Reviewing a helical minibinder against a bacterial CBS-domain protein

The target is a putative bacterial signal transduction protein with CBS domains, and the sequence used may cover only part of it.

Target sequence: MKVKDIMTTDVLMVGESATVADAIEFMKEKRVRSLIVDRHNDKDSYGIVTTSDIIFKTVGKKENLKSVKIGEIMTKPAISINSNSSIEDAVGMMADLKITHLPVIDKNQLVGIISNIDILYNL

Starting design, a 78-residue minibinder: MSERQREVLREAVELVAEYTGTNSDALMQIVENSDPAQAMLLAMFRHMLRRARRKRDRPAYRKIRRRFQRLEAALAEQ

Modelled complex:
Amino acid sequence: MKVKDIMTTDVLMVGESATVADAIEFMKEKRVRSLIVDRHNDKDSYGIVTTSDIIFKTVGKKENLKSVKIGEIMTKPAISINSNSSIEDAVGMMADLKITHLPVIDKNQLVGIISNIDILYNL
Amino acid sequence: MSERQREVLREAVELVAEYTGTNSDALMQIVENSDPAQAMLLAMFRHMLRRARRKRDRPAYRKIRRRFQRLEAALAEQ
């Protein structure tokens, strides 16, 4: 079983200049726990932000959610995986790197996102 | 960063870029200018070593280990 067999292809994105407050509303509306942060061009990387990142980096530090930008708390570069990789390799990466979501990138183009929950529900 | 250090970094980036599906030139620009990205590169090498060990792929393990050691030395010089 390969990453492409399980991944979500309708990837939800946010700009690095978006506020944390706006990102929270978007995540609530779409019922997602992560957003990919868009890159500036093909020579840049994608970023990623999760609900845990928001909680630990803003609420836990008493930051103003309406003024803190996603770019200030995101993980960049987001660690990614190729769509032809095995699910076992994806799990190994998540476990070894202590992450729950991987952007799926083929030939430097974002093609999906895969999470530990997606993998769990397809066992 | 010296030209020798940059060459070592590029060798490491090429290996990781293939695994991650990214462009090696793009990844090189990012890791060259970012301490967090260099930390990510080291973490990827540790993962790749663990993976090669789990698969019992000794040629891959030795190749990755040699590049990892060179990368660690190059980054420590900063």
């Amino acid at each position: 079983m390969k990453v492409k067999d399980i991944m979500t292809t309708d990837v939800l994105m946010v700009g690095e200049s978006a506020t944390v407050a706006d990102a929270i509303e978007f995540m609530k509306e779409k019922r997602v726990r992560s957003l990919i942060v868009d890159r500036h061009n093909d020579k840049d990387s994608y970023g990623i932000v999760t609900t845990s990142d928001i909680i630990f980096k803003t609420v836990g530090k008493k930051e103003n959610l309406k003024s803190v930008k996603i770019g200030e708390i995101m993980t960049k570069p987001a660690i990614s995986i190729n769509s032809n990789s095995s699910i076992e390799d994806a799990v190994g990466m998540m476990a070894d790197l202590k992450i729950t979501h991987l952007p799926v990138i083929d030939k430097n183009q974002l093609v999906g996102i895969i999470s530990n929950i997606d993998i769990l529900y397809n066992l | 960063m010296s030209e020798r250090q940059r060459e070592v970094l590029r060798e490491a980036v090429e290996l990781v870029a293939e695994y991650t599906g990214t462009n090696s030139d793009a990844l090189m620009q990012i890791v060259e200018n970012s301490d967090p990205a260099q930390a990510m590169l080291l973490a990827m090498f540790r993962h790749m070593l663990r993976r090669a060990r789990r698969k019992r792929d000794r040629p891959a393990y030795r190749k990755i280990r040699r590049r990892f050691q060179r990368l660690e030395a190059a980054l420590a010089e900063q």

All structures and binding outcomes here are computed predictions, with no affinity measurements behind them.

The binder starts with the end of helix 1 and the following loop against target S80, I105, K107 and N108, while its Y19 rests on target M93. Helix 2 lies along the target loop K43 to S45. Helix 3 runs from target P77 and I79, met by binder A37 and M40, to the target helix bearing D89, M93 and D96, met by binder M44, H47, R50, R51 and R54. Each step mutates the best design so far and is compared with it.

1. With Y19D and A26S, predicted binding to the target rises. At the end of binder helix 1, Y19 leaned on target M93; D19 instead makes a backbone-to-backbone hydrogen bond with target N82. In helix 2, A26 rested against target K43, whereas S26 hydrogen-bonds to the target's D42 backbone and N108. These bonds may outweigh the packing lost at binder T22, N23 and R51, though neither mutation can be credited alone. Both are carried forward.

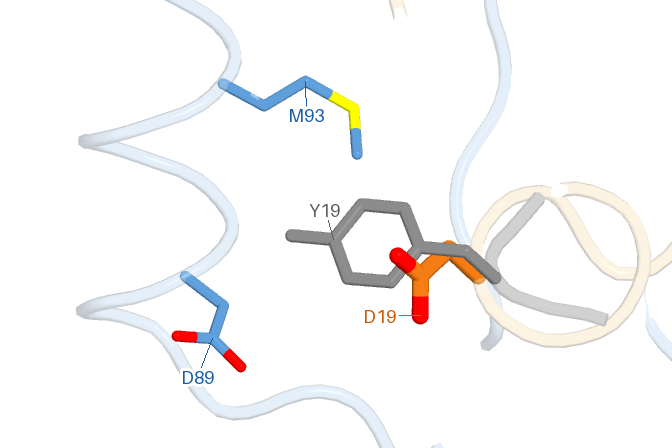
Y19D near target D89 and M93, with the old side chain in gray, the new one in orange and target residues in blue. Each close-up shows one of several predicted models, with close polar atoms joined by dashes; the text goes by what most predictions agree on, which may be fewer bonds.

2. The H47T and R50Y variant is predicted to bind the target far worse, and is dropped. It has no reliable docked position. In binder helix 3, H47 lay against target M93, D96 and L97 and hydrogen-bonded to D96, which R50 also touched. Threonine probably lacks the reach, and tyrosine removes a positive charge beside an aspartate.

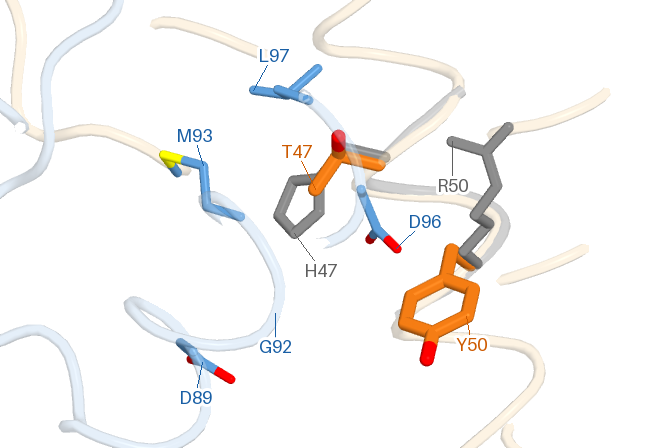
H47T and R50Y, overlaid on the earlier pose, with target M93, D96 and L97.

3. With A43S and R50W, the modelled interaction suffers badly, so neither is kept. Binder A43 only grazed target L97, while R50 lay against target D96. No dependable complex emerges. A bulky, neutral indole seems a poor partner for that acid, but serine's polarity near a leucine could also contribute.

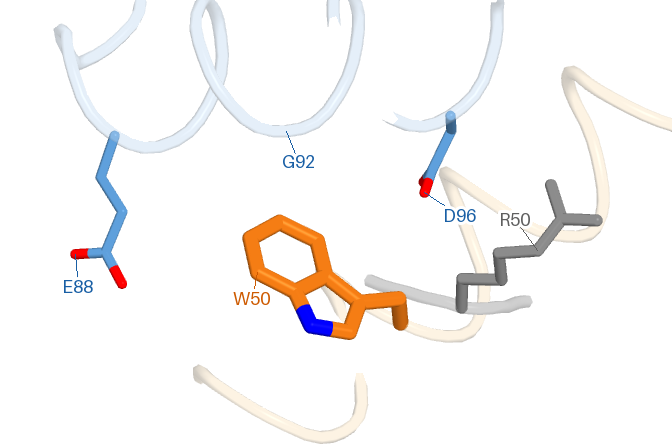
R50W with target E88, G92 and D96.

4. Relative to the best design so far, D19P strengthens the predicted association and is adopted. Binder position 19 keeps its backbone hydrogen bond to target N82, presumably through its carbonyl, since proline has no amide hydrogen. Elsewhere, the salt bridge to target D89 passes from binder K55 to R51. The contacts do not clearly explain the gain; proline may hold the end of helix 1 in a useful shape.

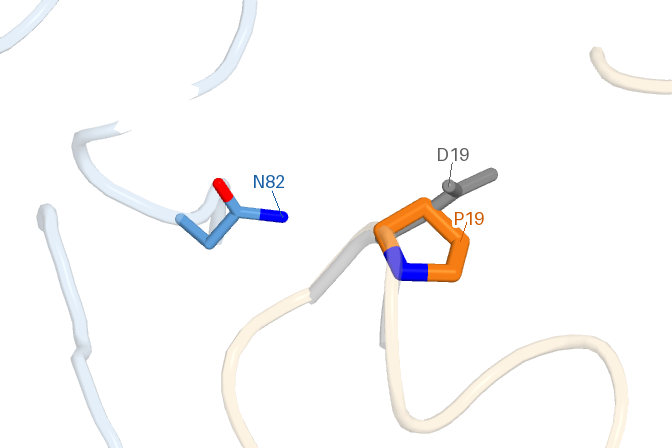
D19P beside target N82.

5. Given E18Q, computed binding stays about level, and E18 is retained. This helix 1 glutamate hydrogen-bonded to target N82 through both backbone and side chain, whereas glutamine only brushes it. Those bonds apparently add little, perhaps because water competes for them.

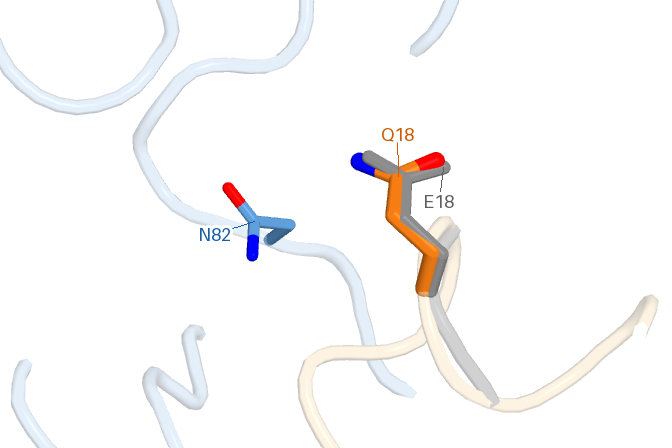
E18Q beside target N82.

6. The variant with T22H, S26D, A37K and M40V is expected to bind much worse, and is discarded. Binder H22 settles against target N108, which threonine only skimmed. Binder D26 still bonds to N108 but loses the bond to the target D42 backbone, and puts an acid near an already acidic loop. Binder K37 and V40 retain their predecessors' contacts, both with target P77 and V40 also with I79. So much survives that the size of the loss has no clear explanation.

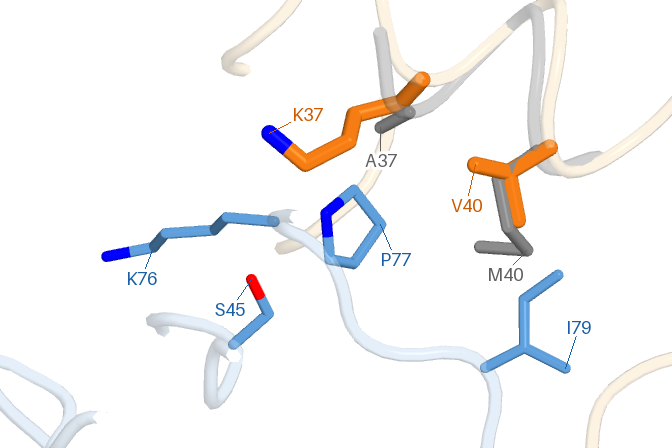
A37K and M40V with target S45, K76, P77 and I79.

7. With E18I, P19S, R51K and K55D, the predicted interaction suffers heavily, and the set is rejected. Binder positions 18 and 19 both let go of target N82. Binder K51 preserves the salt bridge to target D89, while D55 loses lysine's faint contact with it. The binder shifts, breaking G21's backbone bonds to target K107 and N108. Losing this backbone pairing plausibly costs more than helix 2 recovers at target D44, S45 and P77.

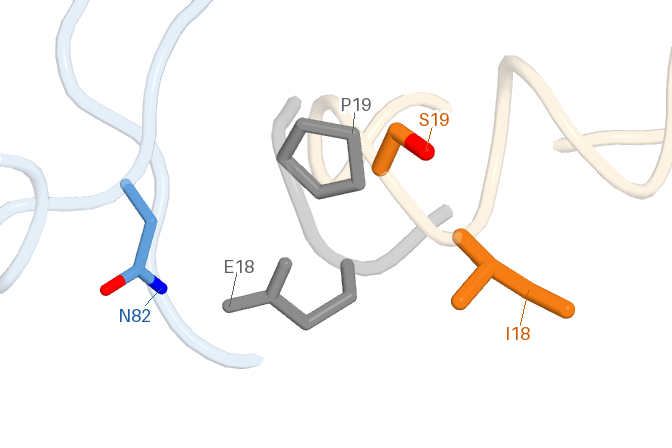
P19S and E18I beside target N82.

8. Together, T22V, N23D, I30T and A37G leave the modelled association essentially unchanged, and are not taken up. In the binder loop, V22 packs against target I105, and position 23 still just grazes target N108. Binder T30 trades isoleucine's contacts with target K43, D44 and S45 for P77, which binder G37 now scarcely reaches. These positions seem to have some latitude, though gains and losses could be cancelling.

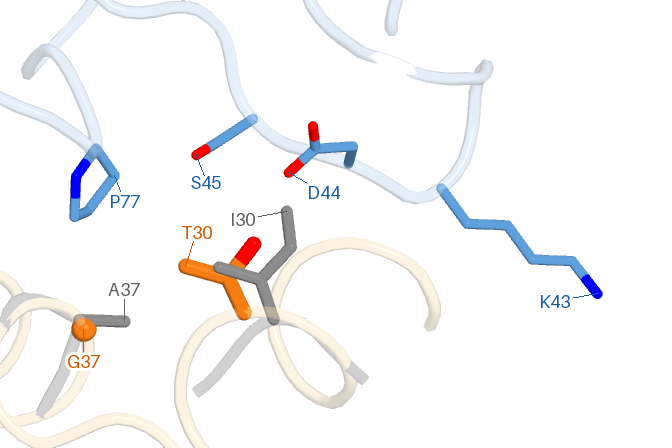
I30T and A37G with target K43, D44, S45 and P77.

9. Given E18Y, T20N, G21S and S26R, predicted binding drops steeply, and none is kept. No credible pose is found. The four original binder residues all made hydrogen bonds: E18 to target N82, T20 to S80, G21 to K107 and N108, and S26 to D42 and N108. Glycine may permit a turn that serine resists, and arginine may crowd position 26, but the causes cannot be separated.

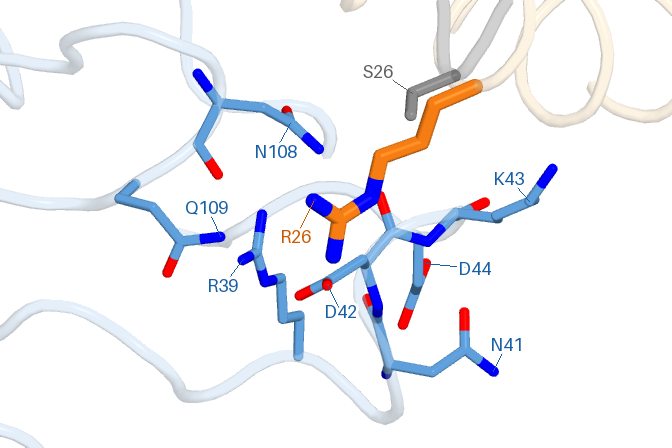
S26R, overlaid on the earlier pose, with target D42, K43, D44 and N108.

10. The S26A and M40R variant is predicted to bind about the same, so the best design so far stands. Alanine gives up serine's hydrogen bonds to target D42 and N108. Binder R40 lies on target P77 and I79 as methionine did, probably using its aliphatic stem, and adds a bond to the P77 backbone. Either both changes are mild or one offsets the other.

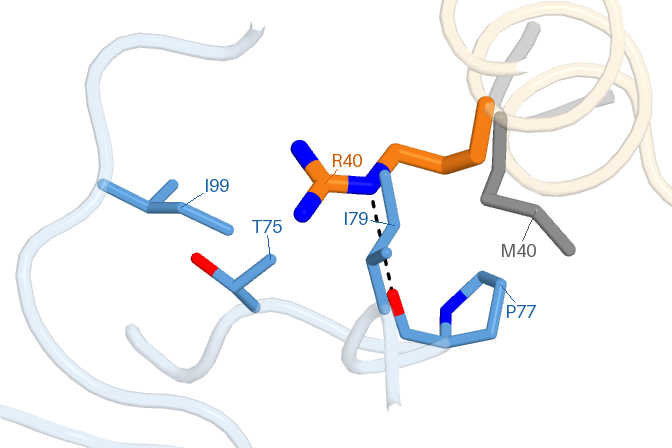
M40R with target T75, P77 and I79.

11. With A37E alone, the computed interaction suffers severely, and alanine stays. Binder A37, early in helix 3, set its methyl against target P77; with glutamate the complex has no trustworthy arrangement. The spot probably has little room for a long, charged side chain, which would also fit the lysine variant in step 6.

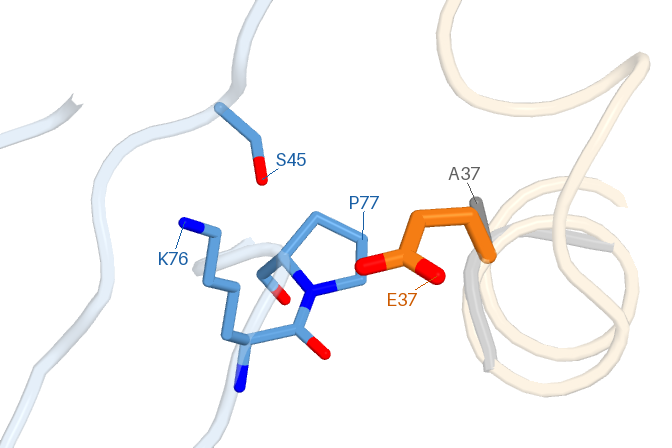
A37E, overlaid on the earlier pose, with target S45, K76 and P77.

12. The pair A37P and R51Y greatly weakens the predicted association and is set aside. The binder finds no convincing position. Proline could distort helix 3 where alanine met target P77, and tyrosine cannot reproduce binder R51's salt bridge to target D89. Either might be responsible.

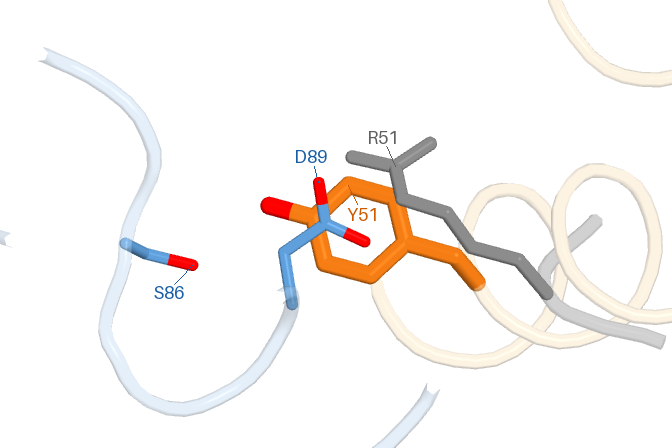
R51Y with target S86 and D89.

13. With R51M and R54Y, expected binding drops, and both arginines stay. Their salt bridges to target D89 and D96, respectively, disappear. Binder M51 merely rests on D89, Y54 hydrogen-bonds to target E88, and binder K55 takes over a bridge to D89. The complex holds, but these replacements seem to compensate only partly for two positive charges on an acidic helix.

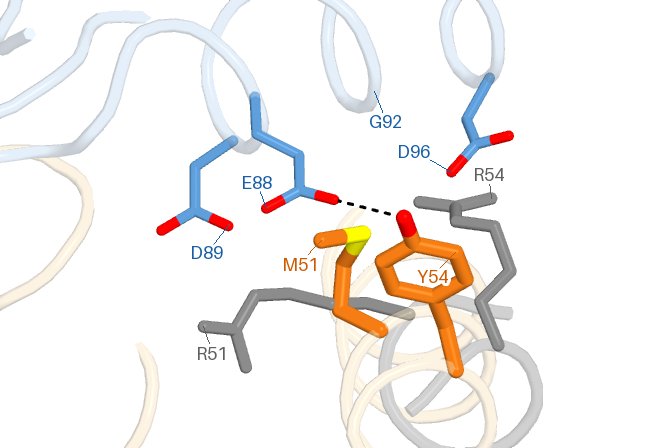
R54Y and R51M with target E88, D89 and D96.

14. The variant carrying P19E, S26A, Q29H and M40R is modelled to bind far worse, and goes no further. Binder E19 loses the backbone bond to target N82, and H29 only brushes target K43, where glutamine packed. Binder A26 moves toward target K43, D44 and S45 as I30 leaves them, while R40 contacts target T75, I79 and the P77 backbone. Since S26A and M40R were tolerated together in step 10, suspicion falls on P19E, Q29H or the combination.

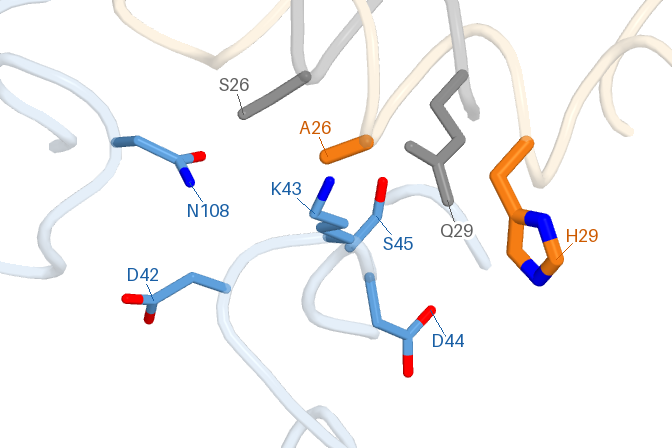
S26A and Q29H with target D42, K43, D44, S45 and N108.

15. Under S26G, A43L, M44N and R54E, the predicted interaction suffers greatly, and all are abandoned. No reliable complex remains to inspect. Binder A43 and M44 lightly touched a nonpolar patch around target L97, where leucine may be too large and asparagine too polar. Binder G26 lacks the hydroxyl available to target D42 and N108, and E54 turns the salt bridge with target D96 into likely repulsion.

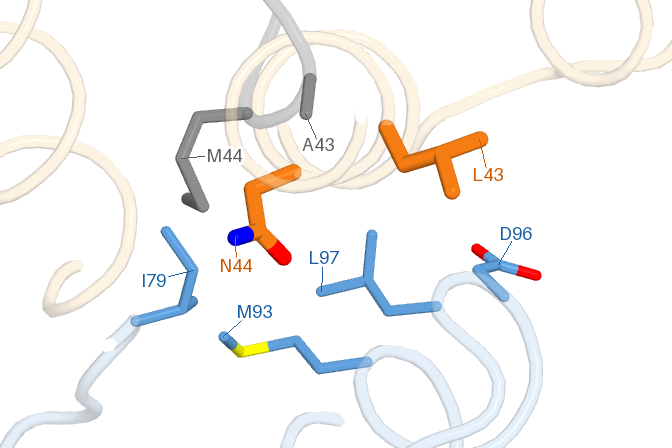
M44N and A43L with target I79, M93, D96 and L97.

16. On its own, H47L sharply weakens the computed association, so histidine is retained. The variant cannot be docked with any assurance. Leucine could in principle cover target M93 and L97, but cannot make histidine's hydrogen bond to target D96. Consistent with step 2, the site appears to need the ring's shape and polarity together.

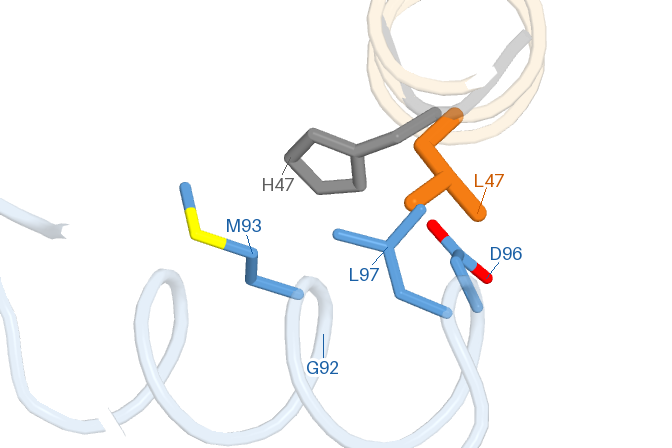
H47L, overlaid on the earlier pose, with target M93, D96 and L97.

17. Given T20M, T22S, S26A and K63E, predicted binding rises, and all four are carried forward. Binder M20 keeps the backbone bond to target S80. Binder S22 hydrogen-bonds to target N108, which threonine only skimmed, while A26 gives up its bonds to N108 and D42. Position 63, in binder helix 4, has no lasting target contact either way. Engaging N108 from the loop may be the advantage, but no mutation is isolated.

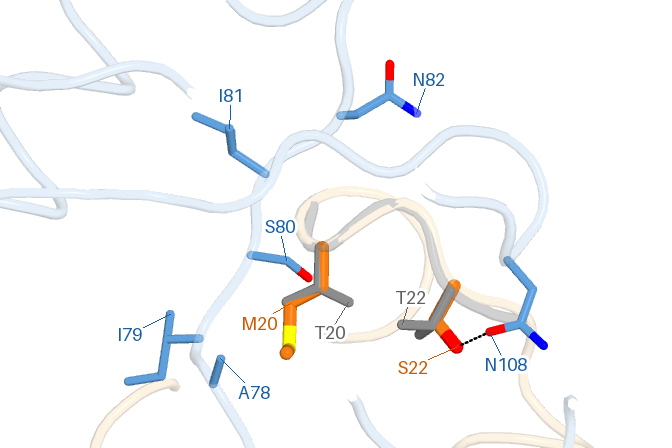
T20M and T22S with target I79, S80, N82 and N108.

18. The S22V and M40R variant is predicted to bind much worse, and is not kept. Binder V22 cannot make serine's bond to target N108 and lands on target P77, while R40 leaves P77 and I79 for target T75. The binder shifts, and although M20 gains contacts with target I79 and S80, P19 and G21 lose their backbone bonds. Both replacement residues were tolerated in steps 8 and 10, so their cost seems to depend on the surrounding sequence.

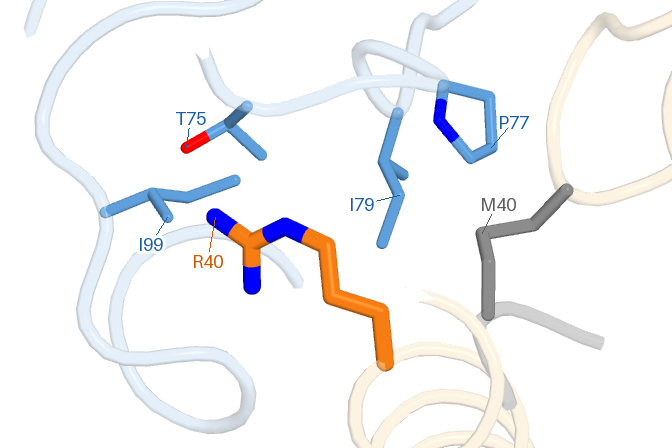
M40R with target T75, P77 and I79.

The best design overall comes from step 17. It differs from the start by Y19P, T20M, T22S and K63E, has a confidently modelled interface, and is predicted to bind far better.

Final design: MSERQREVLREAVELVAEPMGSNSDALMQIVENSDPAQAMLLAMFRHMLRRARRKRDRPAYREIRRRFQRLEAALAEQ

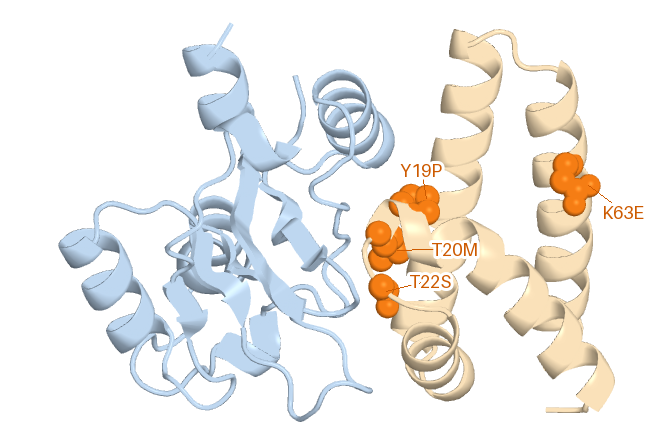
The whole final complex, with the target in pale blue, the binder in pale orange and side chains that differ from the start as orange spheres.

The predictions favor a binder whose positions 19 to 21 offer backbone hydrogen bonds to target N82, S80, K107 and N108. Proline is the best residue tried at 19, and it works alongside methionine at 20, glycine at 21 and a serine at 22 that reaches target N108. Variants that lose the backbone bond to N82 after it has formed fare poorly. Binder position 26 works with alanine or serine, and Q29 and I30 cover the target loop around K43.

Along binder helix 3, the predictions favor a small residue at 37 against target P77, with methionines at 40 and 44 over target P77, I79 and M93. They favor histidine at 47, bridging target M93, L97 and D96, and arginines at 50, 51 and 54 facing target D96 and D89. The clearest things to avoid, each shown by a single mutation, are glutamate at 37 and leucine at 47. Combined mutations also argue, less directly, against aromatic or acidic replacements for the arginines.